# Side-chain replacements in a nanobody against a cysteine hydrolase

The starting design is a nanobody that sits against a cysteine hydrolase from Actinomycetota, reaching it with all three CDR loops and part of its framework. All structures and outcomes here are computed, and none has been confirmed by experiment.

Target sequence: MSGWTMAGRPALLIVHMQNSVIKTPSPLEVLGHGRAAHEEGVIDAIVRLVAAFRDKDLPVLYSVTYTAPDVRWPAYGGFWQTSRQITVNRMGTWDVEVIEELKPDPEEPIFCNWPFNPFEGTGLHEHMQEDGVDTVVLTGVATGMSVGTAAWALAERFYNLIIPSNAITDADSEVHRVVLGQVLPAIALITTTEDVIKHL

Starting nanobody: QVQLVESGGGLVQAGGSLRLSCAASGITFSTRNTGWYRQAPGKERELVAGIYASDGSTYYADSVKGRFTISRDNAKNTVYLQMNSLKPEDTAVYYCAAVPRPGSGSLYWGQGTQVTVSS

Modelled complex:
Amino acid sequence: MSGWTMAGRPALLIVHMQNSVIKTPSPLEVLGHGRAAHEEGVIDAIVRLVAAFRDKDLPVLYSVTYTAPDVRWPAYGGFWQTSRQITVNRMGTWDVEVIEELKPDPEEPIFCNWPFNPFEGTGLHEHMQEDGVDTVVLTGVATGMSVGTAAWALAERFYNLIIPSNAITDADSEVHRVVLGQVLPAIALITTTEDVIKHL
Amino acid sequence: QVQLVESGGGLVQAGGSLRLSCAASGITFSTRNTGWYRQAPGKERELVAGIYASDGSTYYADSVKGRFTISRDNAKNTVYLQMNSLKPEDTAVYYCAAVPRPGSGSLYWGQGTQVTVSS
């Protein structure tokens, strides 16, 4: 028996589980996030969460990142330097499609953001408010990048936040361990995919 | 401080072969994922091949699979791209790339080496 109960209406948020990041071969494969997701069973964990949320008629929400046209590139940081040199994640391409294993149902929304924060320039907050969402189960890649950003953005909006530890990852195992173990517990319940399913 | 230096490019007839080399200083290929990208004039820089640091497993773009082979020599801190059965559409500047830290979103790049395949 776990020591917690589901607080209100949960939604599943799946962050950046898109072809360019996850598939082999893919443009961003060398960064390692997709390999980590495959090896650590993150994809299978999210597949189980999707099935469980759909079975209960609960919201399943997707975020994908795309490279916005006319970007004003920051001067510093390797992510920006790389992004201006590799044209990936163009809207409407295979790069930004959610992986087949997690294929959205036609009525499940996809929020397209740039570059990290699922709320940035999207209707995600308004959608969740209109749907009465109280709690977000956060999944995807990468723990130190878009997942971590999404977690703080959810906290800033006062959502109850649950993170199934086996449904997020980062290519950098140390970043993943520290952020998940020492940072995110301040704003989230850290649990497992199985524990979430048991409390739906 | 990280330097990646590509070499081995040149002009070759269709059907021929070239071997590209990427030598590194300030970064160790045995502990860093690395890869080759290419960029033709007016086109996007695209993945060609990569090699994982952890177990040396490799992956390739579909357009080069079966023709190109990536390999690594840890003693020389060098990554290679063996290019066989070259086609005019393989004409591009080839760039060596390395990830300084897994998951950082960053790639270090070399200056590139020109490969030109004539028909």

Numbering runs sequentially along each chain, without an antibody scheme.

The binder's N33 (CDR1) and Y59 (CDR2) hydrogen-bond to the backbone of target V30. Also in CDR2, Y52 bonds to target E29, while D55 and S57 engage target R35. CDR3 spreads across the target's V30, L31, G78, F79, T82, A171 and D172. Framework residues Y37 and W109 rest on target I86.

## Trial 1: G105->A

Q: What does G105->A, in CDR3, do to binding?

A: It is predicted to be tolerated, with no real change. The new methyl group packs against target F79 and M145, but binder S106 loses its hydrogen bond to the F79 backbone. Gains and losses may cancel, and the starting design stays.

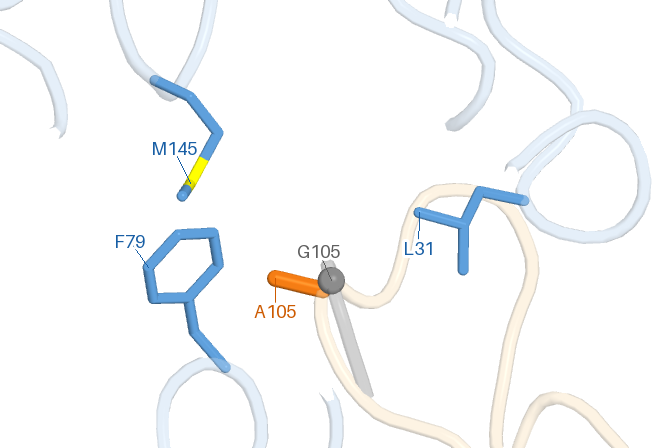
G105->A beside target L31, F79 and M145, with the old side chain gray, the new one orange and target residues blue. In every panel, a dashed line is a polar contact in that particular model; a bond that most other predictions lack is treated as absent in the text.

## Trial 2: N33->Q/S104->R/G105->N

Q: How does the binder fare with N33->Q in CDR1 and S104->R/G105->N in CDR3?

A: It is predicted to bind far more weakly than the start. The model cannot place it reliably, so the new contacts are unknown. Glutamine may overreach the bond to the target V30 backbone, or the larger CDR3 residues may crowd the surface near target M145.

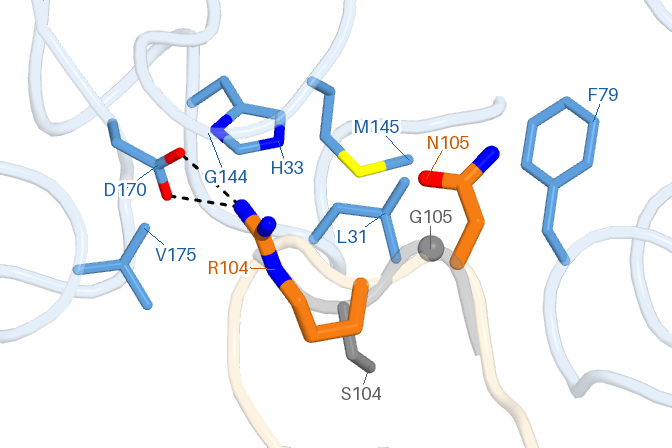
G105->N and S104->R near target L31, F79, M145 and D170.

## Trial 3: D55->N/R101->S/S106->R

Q: What follows from D55->N in CDR2 with R101->S/S106->R in CDR3?

A: The set is predicted to impair binding and yields no trustworthy pose. It removes the charges behind the salt bridges from binder D55 to target R35 and from binder R101 to target D172. It also puts a long side chain where serine lay against target G78. Any of these could be responsible.

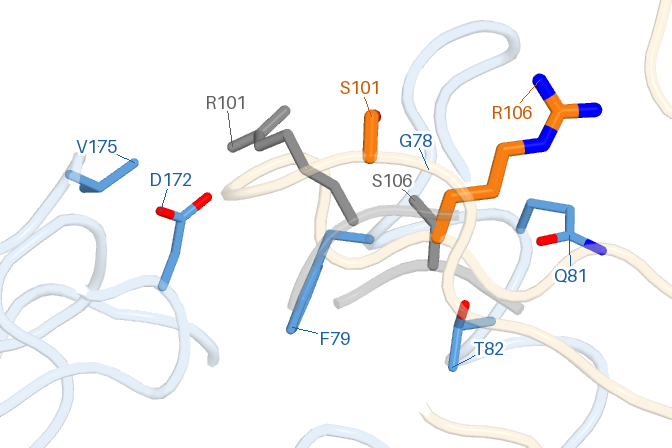
S106->R and R101->S with target G78, F79, T82 and D172.

## Trial 4: Y59->E

Q: What is the effect of Y59->E in CDR2?

A: This replacement is predicted to be damaging, and the pose becomes uncertain. The tyrosine lay against target E29 and V30 and bonded to the V30 backbone. Glutamate gives up the ring and would bring a negative charge near E29, so repulsion is a plausible cause.

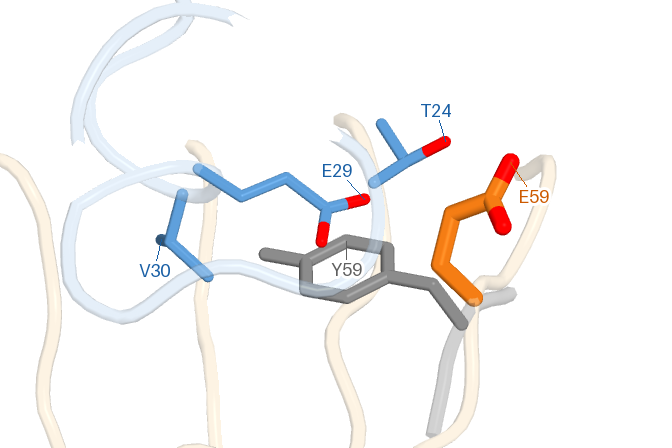
Y59->E beside target T24, E29 and V30.

## Trial 5: S57->T/P100->R

Q: How does S57->T in CDR2, paired with P100->R in CDR3, compare with the start?

A: The pair is predicted to improve binding and becomes the best design so far. The contacts do not readily explain why. T57 only brushes target R35, to which serine hydrogen-bonded, and R100 only grazes target Q81. Framework R45 now bonds to target Q85, while binder W109 loses its bond there. Neither replacement can be credited alone.

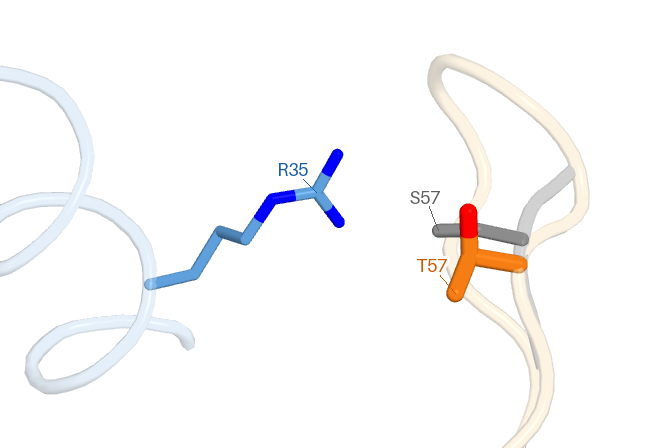
S57->T next to target R35.

## Trial 6: Y59->K/G103->V

Q: What happens with Y59->K in CDR2 and G103->V in CDR3?

A: Together they are predicted to be tolerated, leaving the best design so far in place. K59 still lies against target E29, whose charge should suit lysine, but loses the bond to the V30 backbone. V103 trades glycine's backbone bonds with target L31 and H33 for packing against G144, M145, D170, D172 and V175. A gain at one site could mask a loss at the other.

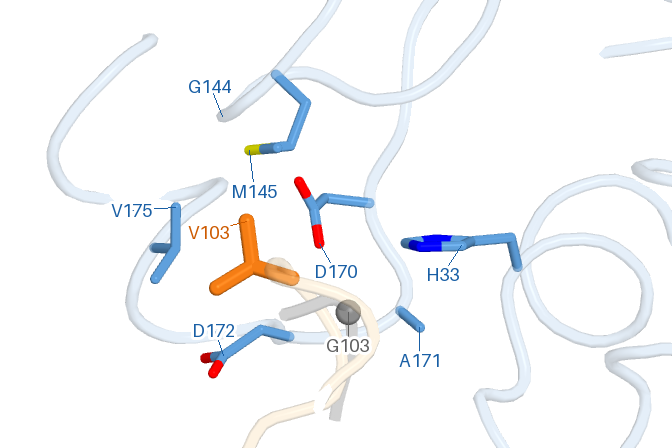
G103->V among target G144, M145, D170, D172 and V175.

## Trial 7: Y52->I/R100->K

Q: Where does Y52->I in CDR2, with R100->K in CDR3, leave the binder?

A: It is predicted to bind more weakly than the best design so far. Isoleucine still touches target R35, but loses tyrosine's packing and hydrogen bond with target E29. K100 makes no consistent contact, though arginine made little. The missing tyrosine seems the likelier cause, but it is not tested alone.

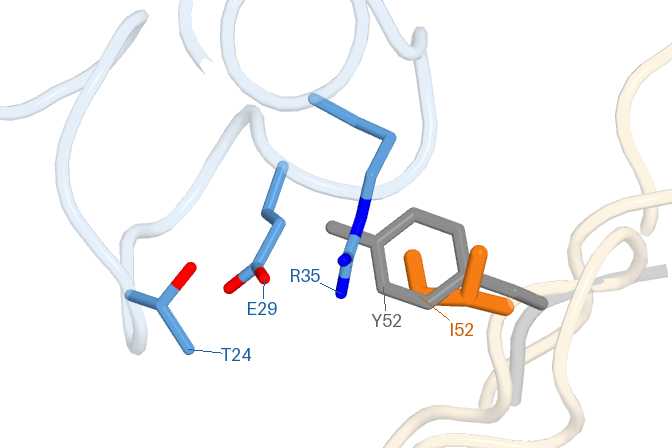
Y52->I with target T24, E29 and R35.

## Trial 8: S106->T

Q: Does S106->T, in CDR3, alter binding?

A: Binding is predicted to stay about the same, and the replacement is not kept. Threonine sits against target G78 as serine did, while binder L107 loses its packing with target L31. The extra methyl group appears to fit without adding anything.

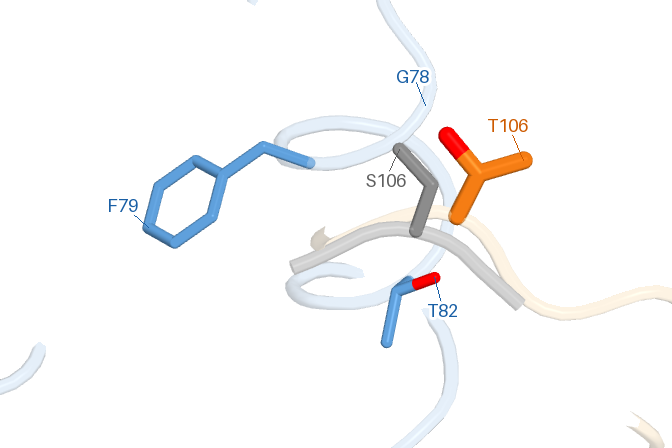
S106->T near target G78, F79 and T82.

## Trial 9: V99->F/P102->F

Q: What comes of V99->F/P102->F, both in CDR3?

A: They are predicted to impair binding severely. Valine lightly touched target V30, and proline rested on target A171 and D172. Now F99 reaches target L31 and D172, while F102 lies against E174 and bonds to D172 through its backbone. Binder G103 loses its bond to target H33. The bulky rings may displace the loop, and acidic neighbors suit them poorly.

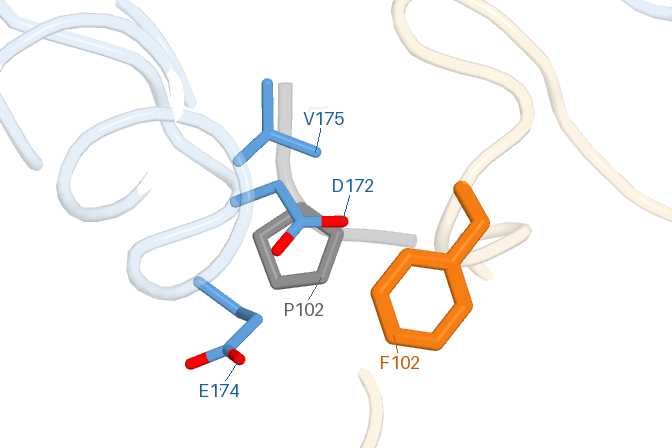
P102->F with target D172, E174 and V175, the old binder laid onto the new pose.

## Trial 10: N33->R/Y52->A/L107->F

Q: What is the result of N33->R/Y52->A/L107->F, one in each CDR?

A: The variant is predicted to bind much more weakly. Binder R33 loses asparagine's bond to the target V30 backbone and brings positive charge close to target R35. A52 gives up the contacts with target E29, and binder Y59 also loses its bond to V30. F107 keeps leucine's contacts and adds target I86, so the harm probably arises at the other two positions.

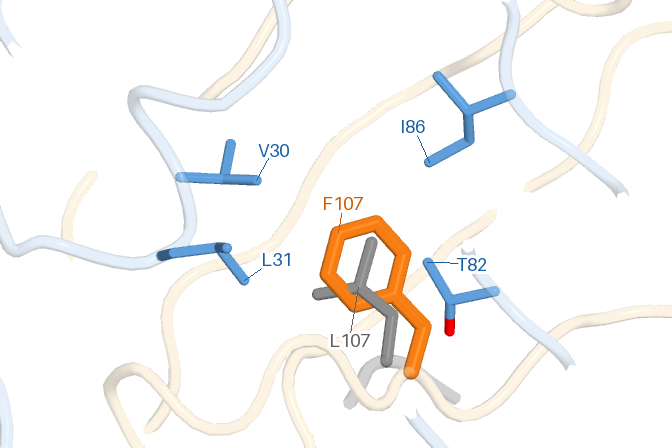
L107->F among target V30, L31, T82 and I86.

## Trial 11: V99->Q

Q: What does V99->Q do at the base of CDR3?

A: It is predicted to be damaging. Glutamine only skims target V30 and L31, nonpolar residues that offer its amide little. Binder P102 slips off target D172, and binder G103 loses its bond to target H33, as in trial 9. A compact side chain here may help the loop settle.

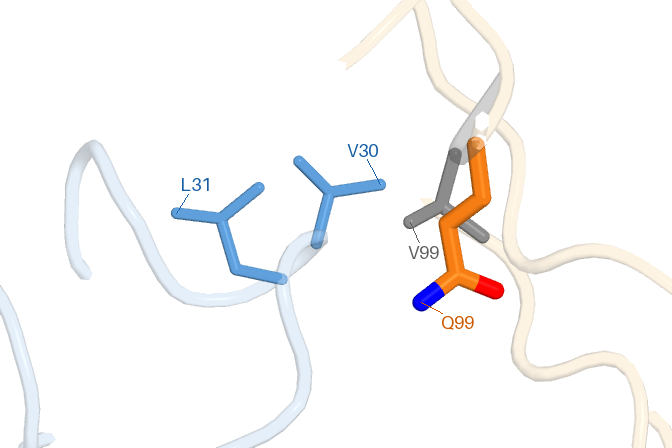
V99->Q beside target V30 and L31.

## Trial 12: G35->E/Y52->F

Q: How does the design respond to G35->E in CDR1 and Y52->F in CDR2?

A: The pair is predicted to impair binding sharply, and no reliable pose emerges. Binder G35 lay close to target V30, so glutamate may bury a charge against a nonpolar side chain. Phenylalanine also lacks the hydroxyl that can bond to target E29. The two effects cannot be separated.

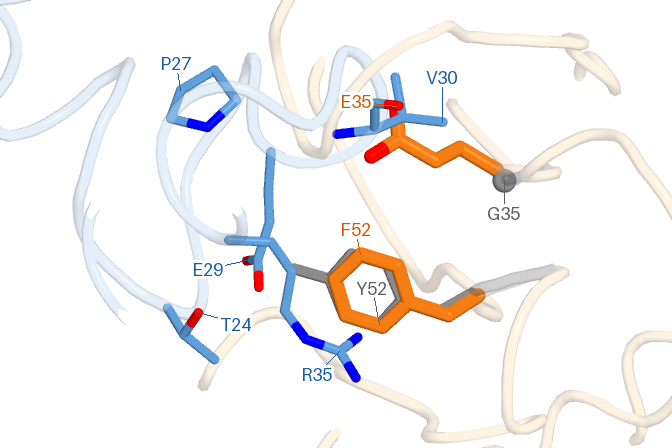
Y52->F and G35->E near target P27, E29, V30 and R35, the variant laid onto the earlier design's pose.

## Trial 13: G103->T

Q: What does G103->T, in CDR3, change?

A: This replacement is predicted to be advantageous and joins S57->T/P100->R in the best design so far. Glycine bonded to target L31 and H33 through its backbone. Threonine instead packs against target G144, M145, D170 and V175 and hydrogen-bonds to D170, while binder P102 takes up a bond to H33. Its hydroxyl may suit this partly acidic pocket better than valine's methyl, although valine was tried only alongside Y59->K.

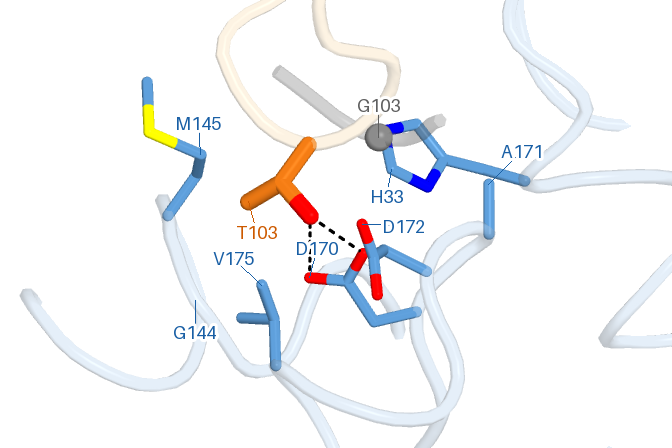
G103->T among target H33, G144, M145, D170 and V175.

## Trial 14: T28->D/S104->T

Q: What is the effect of T28->D in CDR1 with S104->T in CDR3?

A: The pair is predicted to be tolerated without clear gain and is not carried forward. Binder position 28 has no lasting target contact in either form. T104 firms up serine's light touch on target M145 and forms a backbone bond with target F79. Binder T103 loses its own contact with M145, which may offset this.

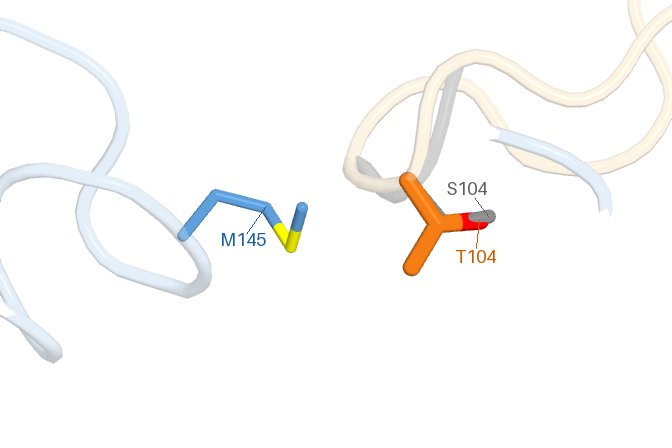
S104->T next to target M145.

## Trial 15: G35->V/S104->T/S106->T

Q: How does G35->V in CDR1 work out with S104->T/S106->T in CDR3?

A: The variant is predicted to bind more tightly, and all three replacements are kept. Binder V35 packs against target V30, which glycine hardly reached. T104 rests on target M145 and T106 on target G78, while binder G105 loses a backbone bond to target T82. Neither threonine brought a gain in earlier trials, which points toward the valine's nonpolar fit, but no variant isolates it.

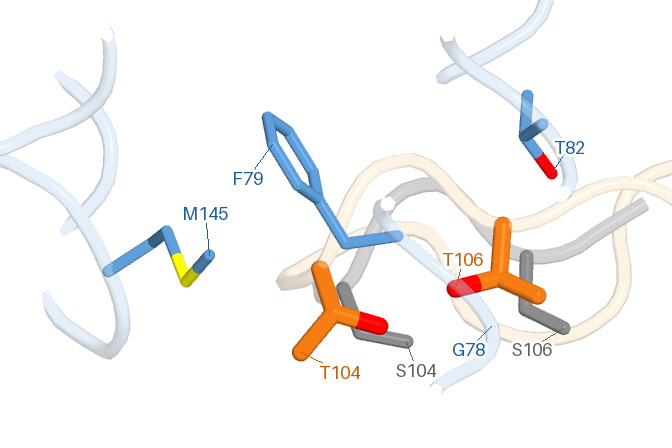
S106->T and S104->T with target G78, F79, T82 and M145.

## The resulting design and what the target wants

The best design overall carries G35->V/S57->T/P100->R/G103->T/S104->T/S106->T. It is predicted to bind far more tightly than the start, and its interface is modelled with confidence.

Final nanobody: QVQLVESGGGLVQAGGSLRLSCAASGITFSTRNTVWYRQAPGKERELVAGIYASDGTTYYADSVKGRFTISRDNAKNTVYLQMNSLKPEDTAVYYCAAVRRPTTGTLYWGQGTQVTVSS

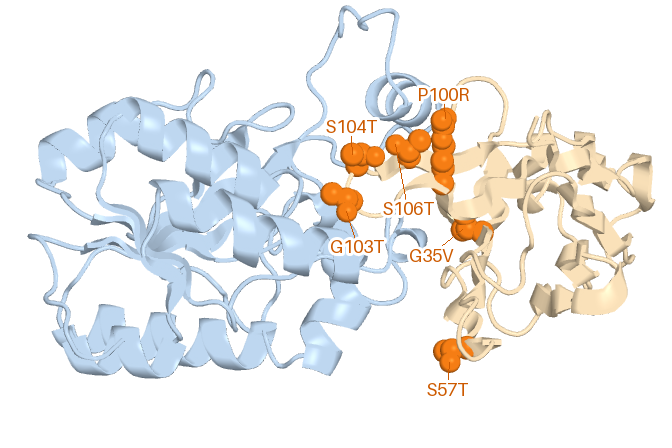
The whole final complex, with the target pale blue, the binder pale orange and side chains that differ from the start as orange spheres.

Around target V30, the predictions favor compact nonpolar side chains at binder positions 35 and 99, with N33 and Y59 bonding to the target backbone. Beside target E29 and R35, they favor Y52 for packing and hydrogen bonding, acidic D55 for a salt bridge, and a hydroxyl at 57, where threonine bonds to R35 in the final model.

In CDR3, the best-isolated gain is T103, which is small, branched and able to bond to target D170. Threonine also fits at binder positions 104 and 106, while L107 holds target T82. Framework Y37, R45 and W109 cover target Q85 and I86, and binder E44 pairs with target R90.

The predictions argue against glutamate at binder position 59 and glutamine at 99. Less certainly, since these changes came in combinations, they disfavor replacing Y52, removing the charges at 55 and 101, putting charge at 33 or 35, and crowding CDR3 with bulky residues at 99, 102 or 104 to 106.